User: The target is a Bradyrhizobium protein containing a translation initiation factor IF-2 N-terminal domain.

Target sequence: MTDSSAELARLMKVSEAIVAELERQGVADAVADLGFDPMRMAKAVIRAADGDVVPFPGATRPGPTSSG

Starting antibody Fv, with heavy (HC) and light (LC) chains each numbered sequentially: VH: QITLKESGPTLVKPTQTLTLTCTVSGFSLTKAFVHWIRQPPGKALEWLGVIYSKGSTKYNAAFMSRLTITKDNSKNQVVLTMNNMDPVDTATYYCARLVLVLLALDYWGQGTLVTVSS VL: DIQMTQSPSSLSASVGDRVTITCKASQDIDYSLAWYQQKPGKAPKLLIYDADIRHTGVPDRFSGSGYGTDFTFTISSLQPEDIATYFCQQSYGGIITFGQGTKLEIK

Predicted starting complex, target first:
């Protein structure tokens, strides 16, 4: 799963921004109660922003392939 | 410094109600979730429940009939109340912080051993 | 409920050995798994979150890997101070489930 430290840092920054905005909107408790996964959301956001032409380095089948 | 500390009685008689207080420092209860977990001697950890930032709660189904978690944000306190204690409830009780971004319990109290016996 | 099955239940190893512990989730939890160290008489300490990210201050010899249902925790070179019980945790669905723990001893 873990690829480069730069990719992880970006993922963490996006995840932190998502959580911060949910807190600002006052819905963090509600989504937590429903099982919200910020890392999974961050991966989905990055895939949408970057498109499909930038796969995760080192991902192979089987092994850690991002599904997001 | 982020800290959590459990306090309350260490000996409780069967049928009595246990009340434990978790006092926190170094973070706001309005921006974190506090969980209660217990560990019977020599056994696995058991999750009891959580109180969220705005005060709503979720409990382990096995305990929800006799478990209440409340908090006072201004006093930095989270309170566990467990009714009808039984000797099988003898355990070390922990409070711990979960921050949503980690989905993990990053800081734990030292724990308090509660013995339930006649 | 998601069940976490941890193995082995106990393990003896020598200083300098590579130690591996596994957790298996009863359903797909993506990367949402944490590892804890609990020394005798002490509170648990977070080591790894999101399957493979070391928490602040955790030595490099501790690592995690995995995705979906199968997760691995590794100590690359066992030290005497690593005597503890190790366990995994998931919080998918807002309910926390812990593995049964692995008691690690130095032989």

Advisor: All complexes here are modeled, and the binding outcomes drawn from them are predictions, not measurements.

User: What does tryptophan in place of HC Phe33 do?

Advisor: It is expected to hurt. The CDR-H1 phenylalanine rests against target Ala32, whereas the mutant has no reliable placement on the target. The larger ring may not fit beside that helix.

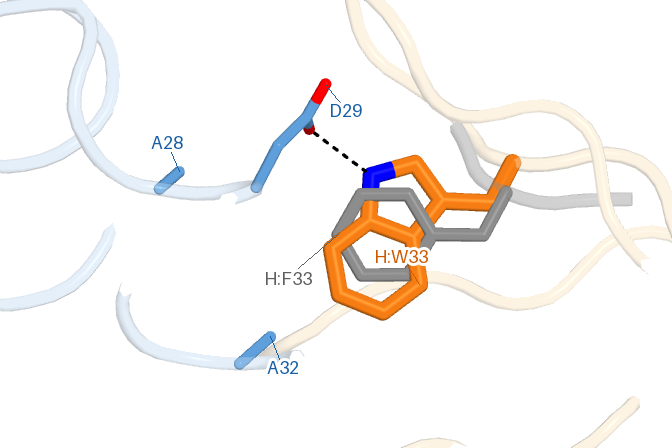
Tryptophan (orange) replaces HC Phe33 (gray) near target Ala28, Asp29 and Ala32 (blue). Only one of the repeated predictions is pictured each time, with dashes for its possible hydrogen bonds; the description keeps to bonds found in a majority of the models.

User: And leucine in place of HC Phe33, with tryptophan in place of HC Val101?

Advisor: This mutant underperforms in silico. In the parent, Val101 of CDR-H3 lies against target Ser15, Glu16 and Val19. With both it and the ring beside target Ala32 replaced, the complex becomes uncertain, and either substitution could be responsible.

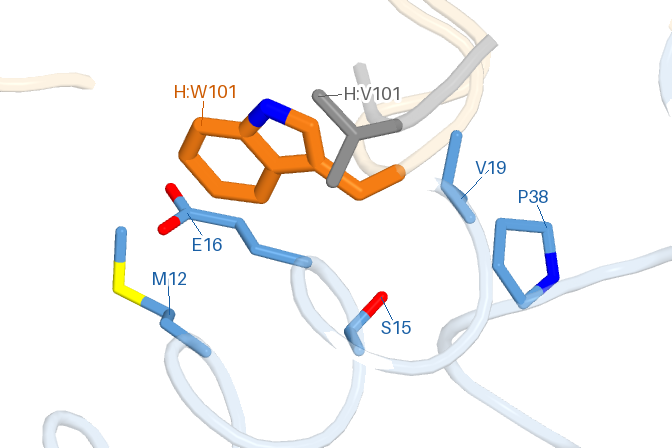
Tryptophan replaces HC Val101 near target Ser15, Glu16 and Val19.

User: What about aspartate in place of HC Tyr52?

Advisor: It is predicted to be harmful. This CDR-H2 tyrosine covers target Asp29, Ala32 and Asp33, hydrogen bonding to the last. The mutant finds no convincing position, plausibly because the target aspartates repel the new one.

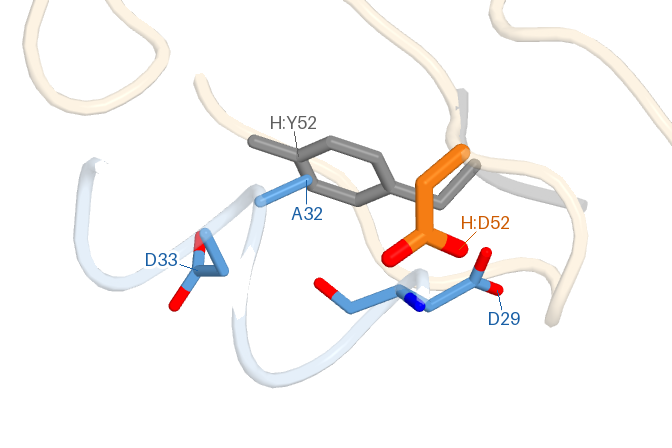
Aspartate replaces HC Tyr52, overlaid on the parent's pose near target Asp29, Ala32 and Asp33.

User: Asparagine in place of HC Val101, with arginine in place of LC Tyr92?

Advisor: The pair is predicted to be harmless, with no gain, so the parent stays. Asparagine only grazes the valine's former partners, plus target Pro38 and Met39. LC position 92, in CDR-L3, makes no lasting contact either way.

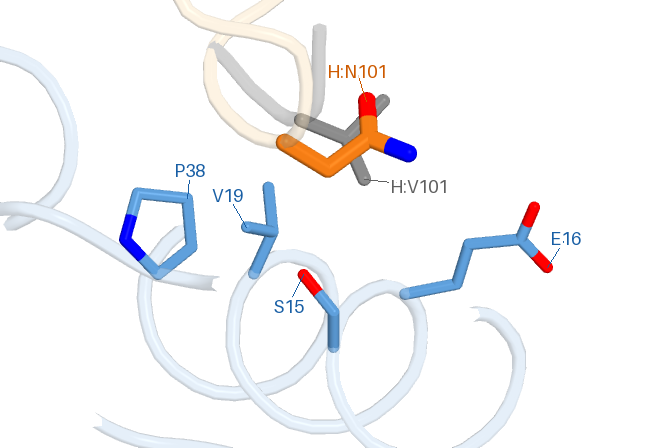
Asparagine replaces HC Val101 near target Ser15, Glu16, Val19 and Pro38.

User: How does isoleucine in place of HC Gly55 fare?

Advisor: The mutant is less likely to bind, by the model. Glycine just brushes target Asp29, and with isoleucine no clear binding mode emerges. A branched side chain may distort CDR-H2, whose backbone hydrogen bonds to that aspartate.

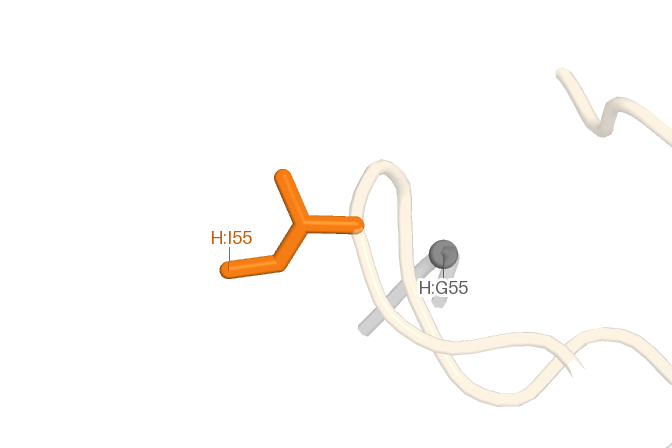
Isoleucine replaces HC Gly55, overlaid on the parent's pose.

User: Leucine in place of HC Tyr52, with tryptophan in place of LC Asp52?

Advisor: Expected affinity is about the same, and neither is kept. Leucine still touches target Asp29 but gives up Ala32 and the hydrogen bond to Asp33. In CDR-L2, tryptophan meets target Leu8 instead of Met1, which might offset that loss.

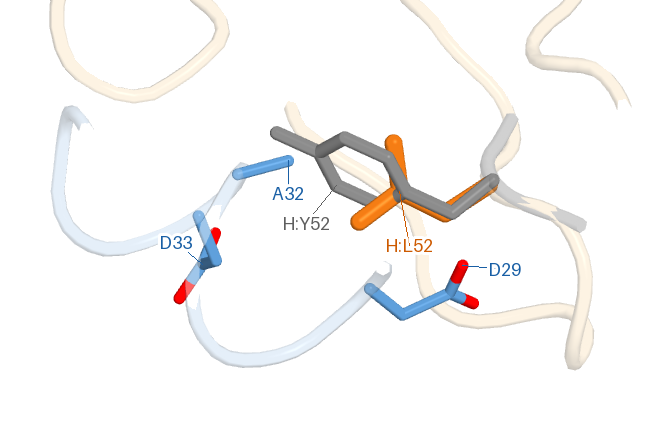
Leucine replaces HC Tyr52 near target Asp29, Ala32 and Asp33.

User: What of leucine in place of HC Phe33, with isoleucine in place of LC Asp30?

Advisor: Together they are expected to reduce affinity. The CDR-L1 aspartate forms a salt bridge with target Arg40, though it also sits near the like-charged Asp37. Without it and the ring against target Ala32, the antibody cannot be placed reliably. Neither substitution can be singled out.

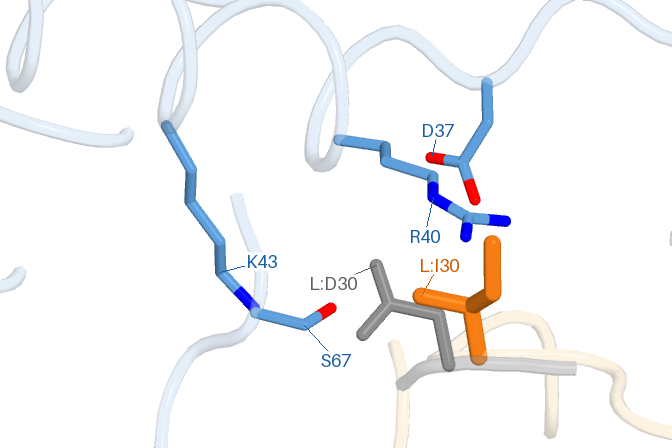
Isoleucine replaces LC Asp30, overlaid on the parent's pose near target Asp37, Arg40 and Lys43.

User: Arginine in place of HC Tyr52, with proline in place of LC Asp50?

Advisor: This mutant roughly matches the parent in silico and is not carried forward. Arginine trades tyrosine's hydrogen bond to target Asp33 for a salt bridge, while HC Lys58 loses its bonds to that residue. Proline, in CDR-L2, keeps target Met39 and adds Leu8 and Met12. The antibody shifts, and gains and losses appear to cancel.

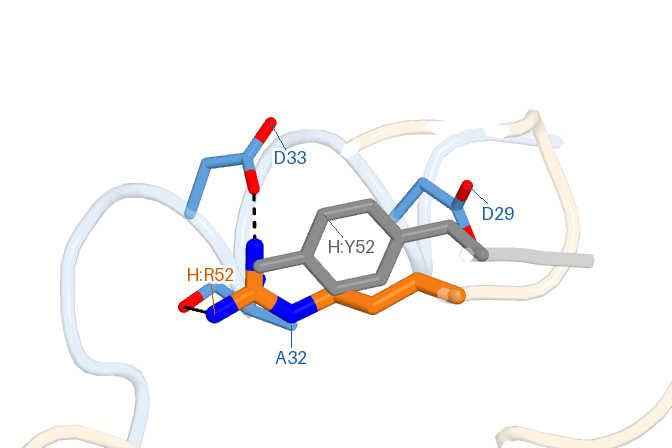
Arginine replaces HC Tyr52 near target Asp29, Ala32 and Asp33.

User: And leucine in place of HC Val101, with serine in place of LC Asp30?

Advisor: The combination is expected to hurt, and its modeled complex is unreliable. Leucine may crowd the target helix at Ser15, Glu16 and Val19, where valine fits, or the cost may come from losing the salt bridge to target Arg40.

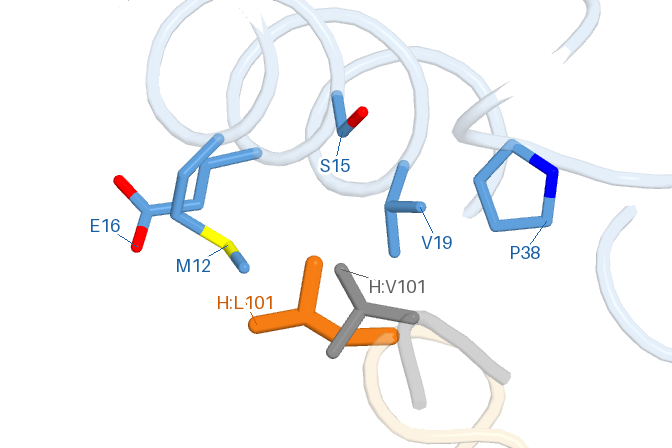
Leucine replaces HC Val101 near target Ser15, Glu16 and Val19.

User: What does phenylalanine in place of HC Leu100 do?

Advisor: It is expected to enhance affinity greatly, and this mutant becomes the parent. The CDR-H3 leucine touches target Val19, Ala32 and Phe36. Phenylalanine keeps these and also reaches Ala28, Val31 and Pro38, apparently filling a hydrophobic pocket between the target's helices more completely. Nearby, HC Leu102 now meets target Met12, and LC Tyr49 meets target Met39.

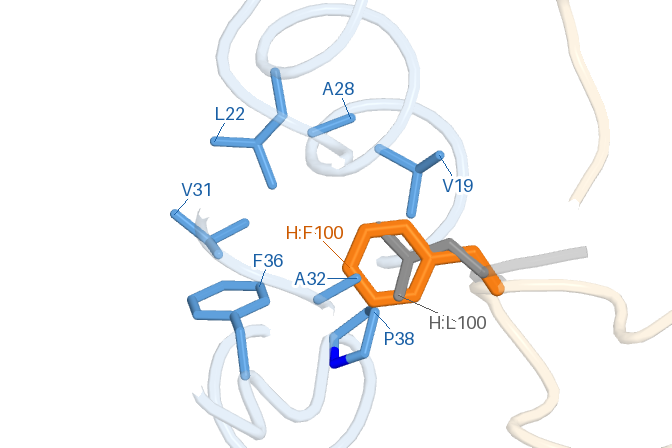
Phenylalanine replaces HC Leu100 among target Val19, Ala28, Val31, Ala32, Phe36 and Pro38.

User: What about aspartate in place of HC Val101?

Advisor: By the model, binding is far less likely. Valine lies along target Met12, Ser15, Glu16 and Val19, while the mutant has no well-defined placement. Since the similarly sized asparagine is tolerated in an earlier pair, negative charge beside target Glu16 is the probable cause.

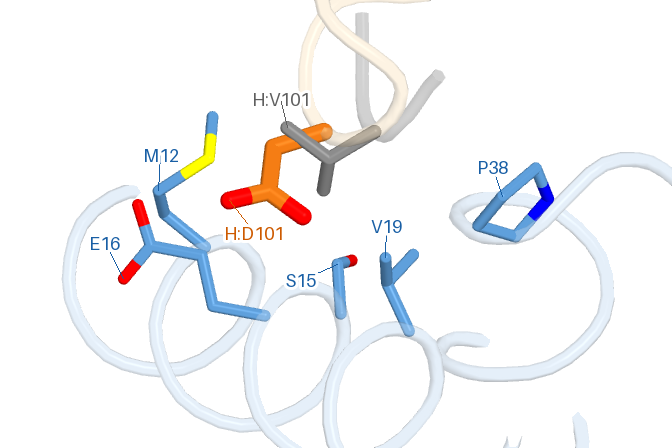
Aspartate replaces HC Val101, overlaid on the parent's pose near target Met12, Ser15, Glu16 and Val19.

User: Leucine in place of HC Phe100, with lysine in place of LC Gly94?

Advisor: This mutant underperforms badly in silico. Leucine loses the ring's reach to target Val31 and Pro38. In CDR-L3, glycine skims target Ala32 and Gly35, while lysine holds no stable contact. An underfilled pocket is the likely explanation, though lysine may contribute.

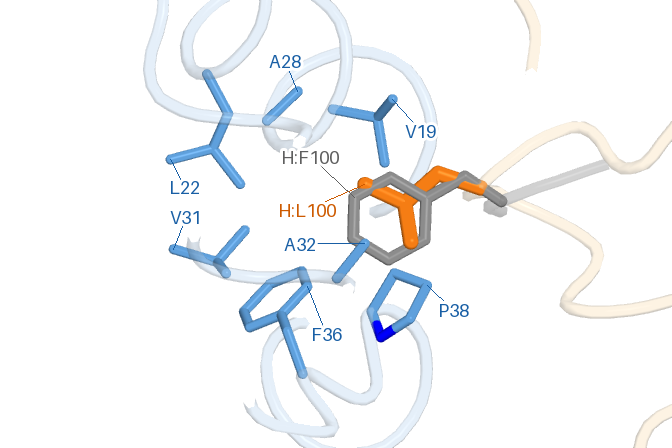
Leucine replaces HC Phe100 among target Val19, Val31, Phe36 and Pro38.

User: How does asparagine in place of HC Tyr52 fare?

Advisor: It is predicted to be very harmful. Tyrosine spans target Asp29, Ala32 and Asp33, and no dependable complex emerges with asparagine. As with aspartate, a short polar side chain may cover too little of the helix, whereas leucine and arginine offer more nonpolar surface.

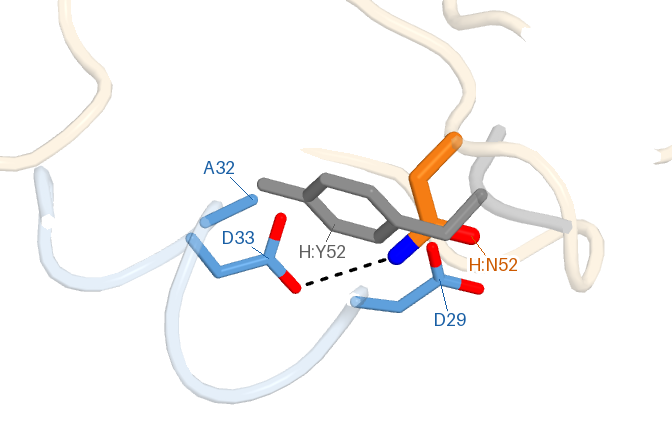
Asparagine replaces HC Tyr52 near target Asp29, Ala32 and Asp33.

User: Tyrosine in place of HC Phe33, with glycine in place of LC Tyr31?

Advisor: The pair is expected to help, and both enter the parent. Tyrosine keeps the contact with target Ala32 and adds a hydrogen bond to Asp29. In CDR-L1, glycine gives up a hydrogen bond to the backbone of target Pro62 and only brushes Arg40. This mutant alone cannot apportion the gain.

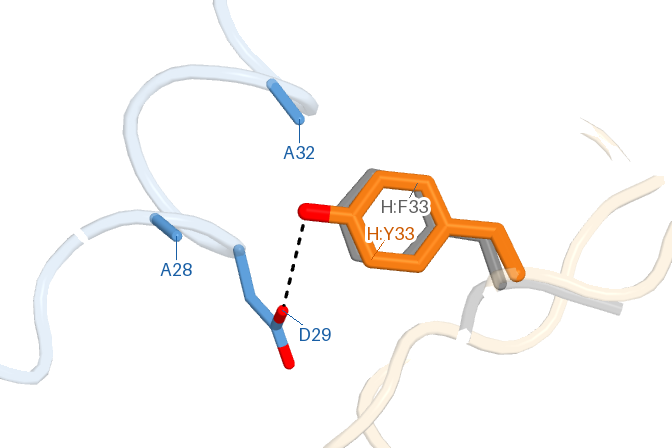
Tyrosine replaces HC Phe33 near target Ala28, Asp29 and Ala32.

User: And serine in place of LC Asp52?

Advisor: It is predicted to be harmless but no improvement, so the parent stands. Neither side chain consistently reaches the target in this background.

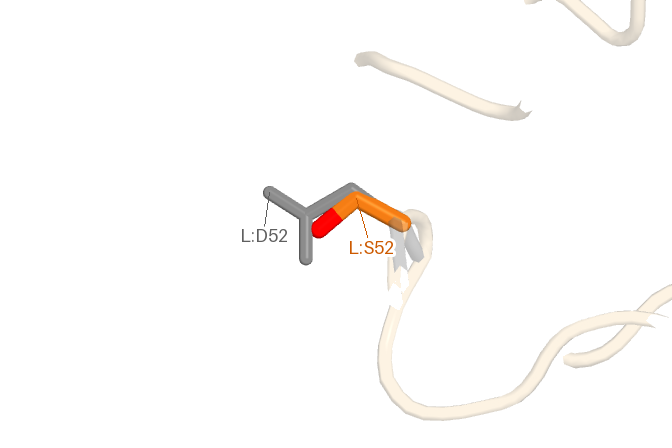
Serine replaces LC Asp52.

User: Phenylalanine in place of HC Leu98, with tyrosine in place of HC Leu105?

Advisor: This mutant outperforms the parent in silico and replaces it. Neither CDR-H3 position steadily touches the target before or after, so their contacts do not explain the gain. The rings may brace the loop or its neighbors, as HC Tyr33 now also leans against target Asp29.

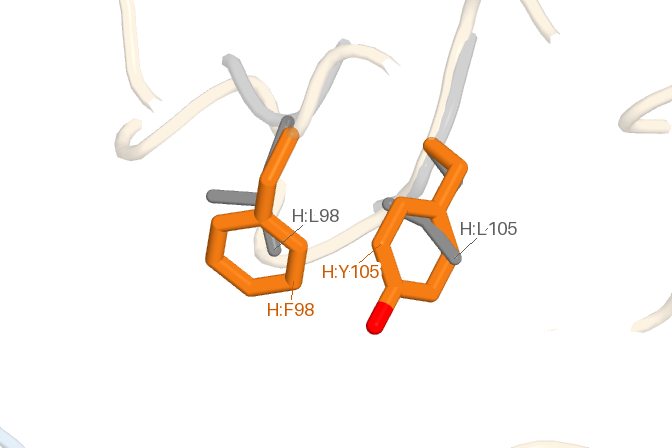
Phenylalanine and tyrosine replace HC Leu98 and HC Leu105.

User: What of valine in place of HC Phe100, with lysine in place of LC Gly31?

Advisor: They are expected to reduce affinity sharply. Of the target pocket that phenylalanine fills, valine reaches only Pro38. Lysine brings positive charge near target Lys43, and LC Ser32 loses its hydrogen bond to target Asp37. Lost packing and repulsion could both matter.

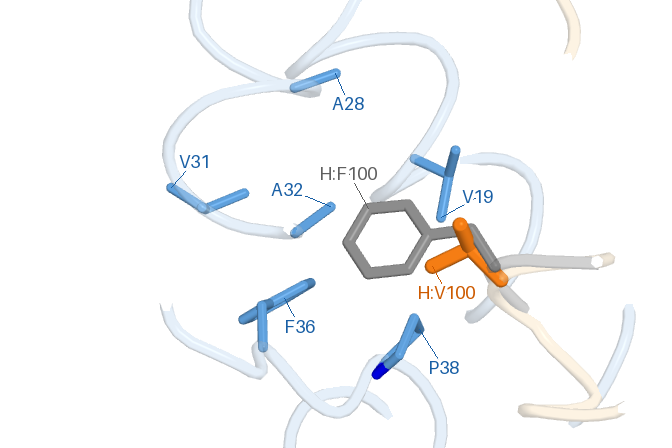
Valine replaces HC Phe100 among target Val19, Val31, Phe36 and Pro38.

User: And phenylalanine in place of HC Tyr33?

Advisor: That is expected to hurt, so tyrosine stays. The ring still rests on target Asp29 and Ala32, but the hydrogen bond to Asp29 disappears. This single substitution suggests that the hydroxyl itself contributes.

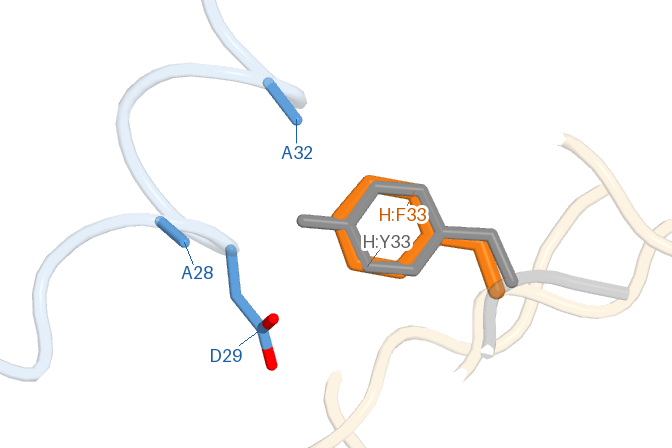
Phenylalanine replaces HC Tyr33 near target Ala28, Asp29 and Ala32.

User: Which design ranks highest overall?

Advisor: The current parent, which carries HC Tyr33, Phe98, Phe100 and Tyr105 with LC Gly31. It far outperforms the starting antibody in silico, and its interface is predicted with confidence.

Its sequence: VH: QITLKESGPTLVKPTQTLTLTCTVSGFSLTKAYVHWIRQPPGKALEWLGVIYSKGSTKYNAAFMSRLTITKDNSKNQVVLTMNNMDPVDTATYYCARFVFVLLAYDYWGQGTLVTVSS VL: DIQMTQSPSSLSASVGDRVTITCKASQDIDGSLAWYQQKPGKAPKLLIYDADIRHTGVPDRFSGSGYGTDFTFTISSLQPEDIATYFCQQSYGGIITFGQGTKLEIK

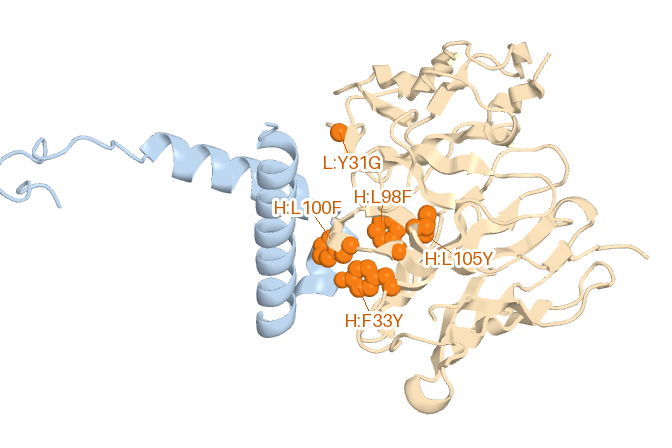
The final complex shows the target in pale blue, the antibody in pale orange and the side chains that differ from the start as orange spheres.

User: What does this target want from a binder?

Advisor: The predictions favor an aromatic anchor at HC position 100, where phenylalanine fills the pocket of target Val19, Ala28, Val31, Ala32, Phe36 and Pro38. Beside it, HC position 101 suits a compact, uncharged residue such as valine.

Along the target's acidic helix, they favor hydrogen bond donors: HC Tyr33 and the CDR-H2 backbone for target Asp29, and HC Lys58 for the backbone of target Asp33. HC position 52 suits tyrosine, with leucine and arginine tolerated in paired substitutions.

In the final model, LC Tyr49 and Ile53 cover target Leu8, Met12 and Met39, LC Ser32 hydrogen bonds to target Asp37, and LC Asp50 forms salt bridges with target Arg40 and Lys43. HC Phe98 and Tyr105 are favored as a pair, probably indirectly.

The predictions disfavor smaller aliphatic residues at HC position 100, aspartate at HC 101, short polar residues at HC 52, tryptophan at HC 33 and isoleucine at HC 55.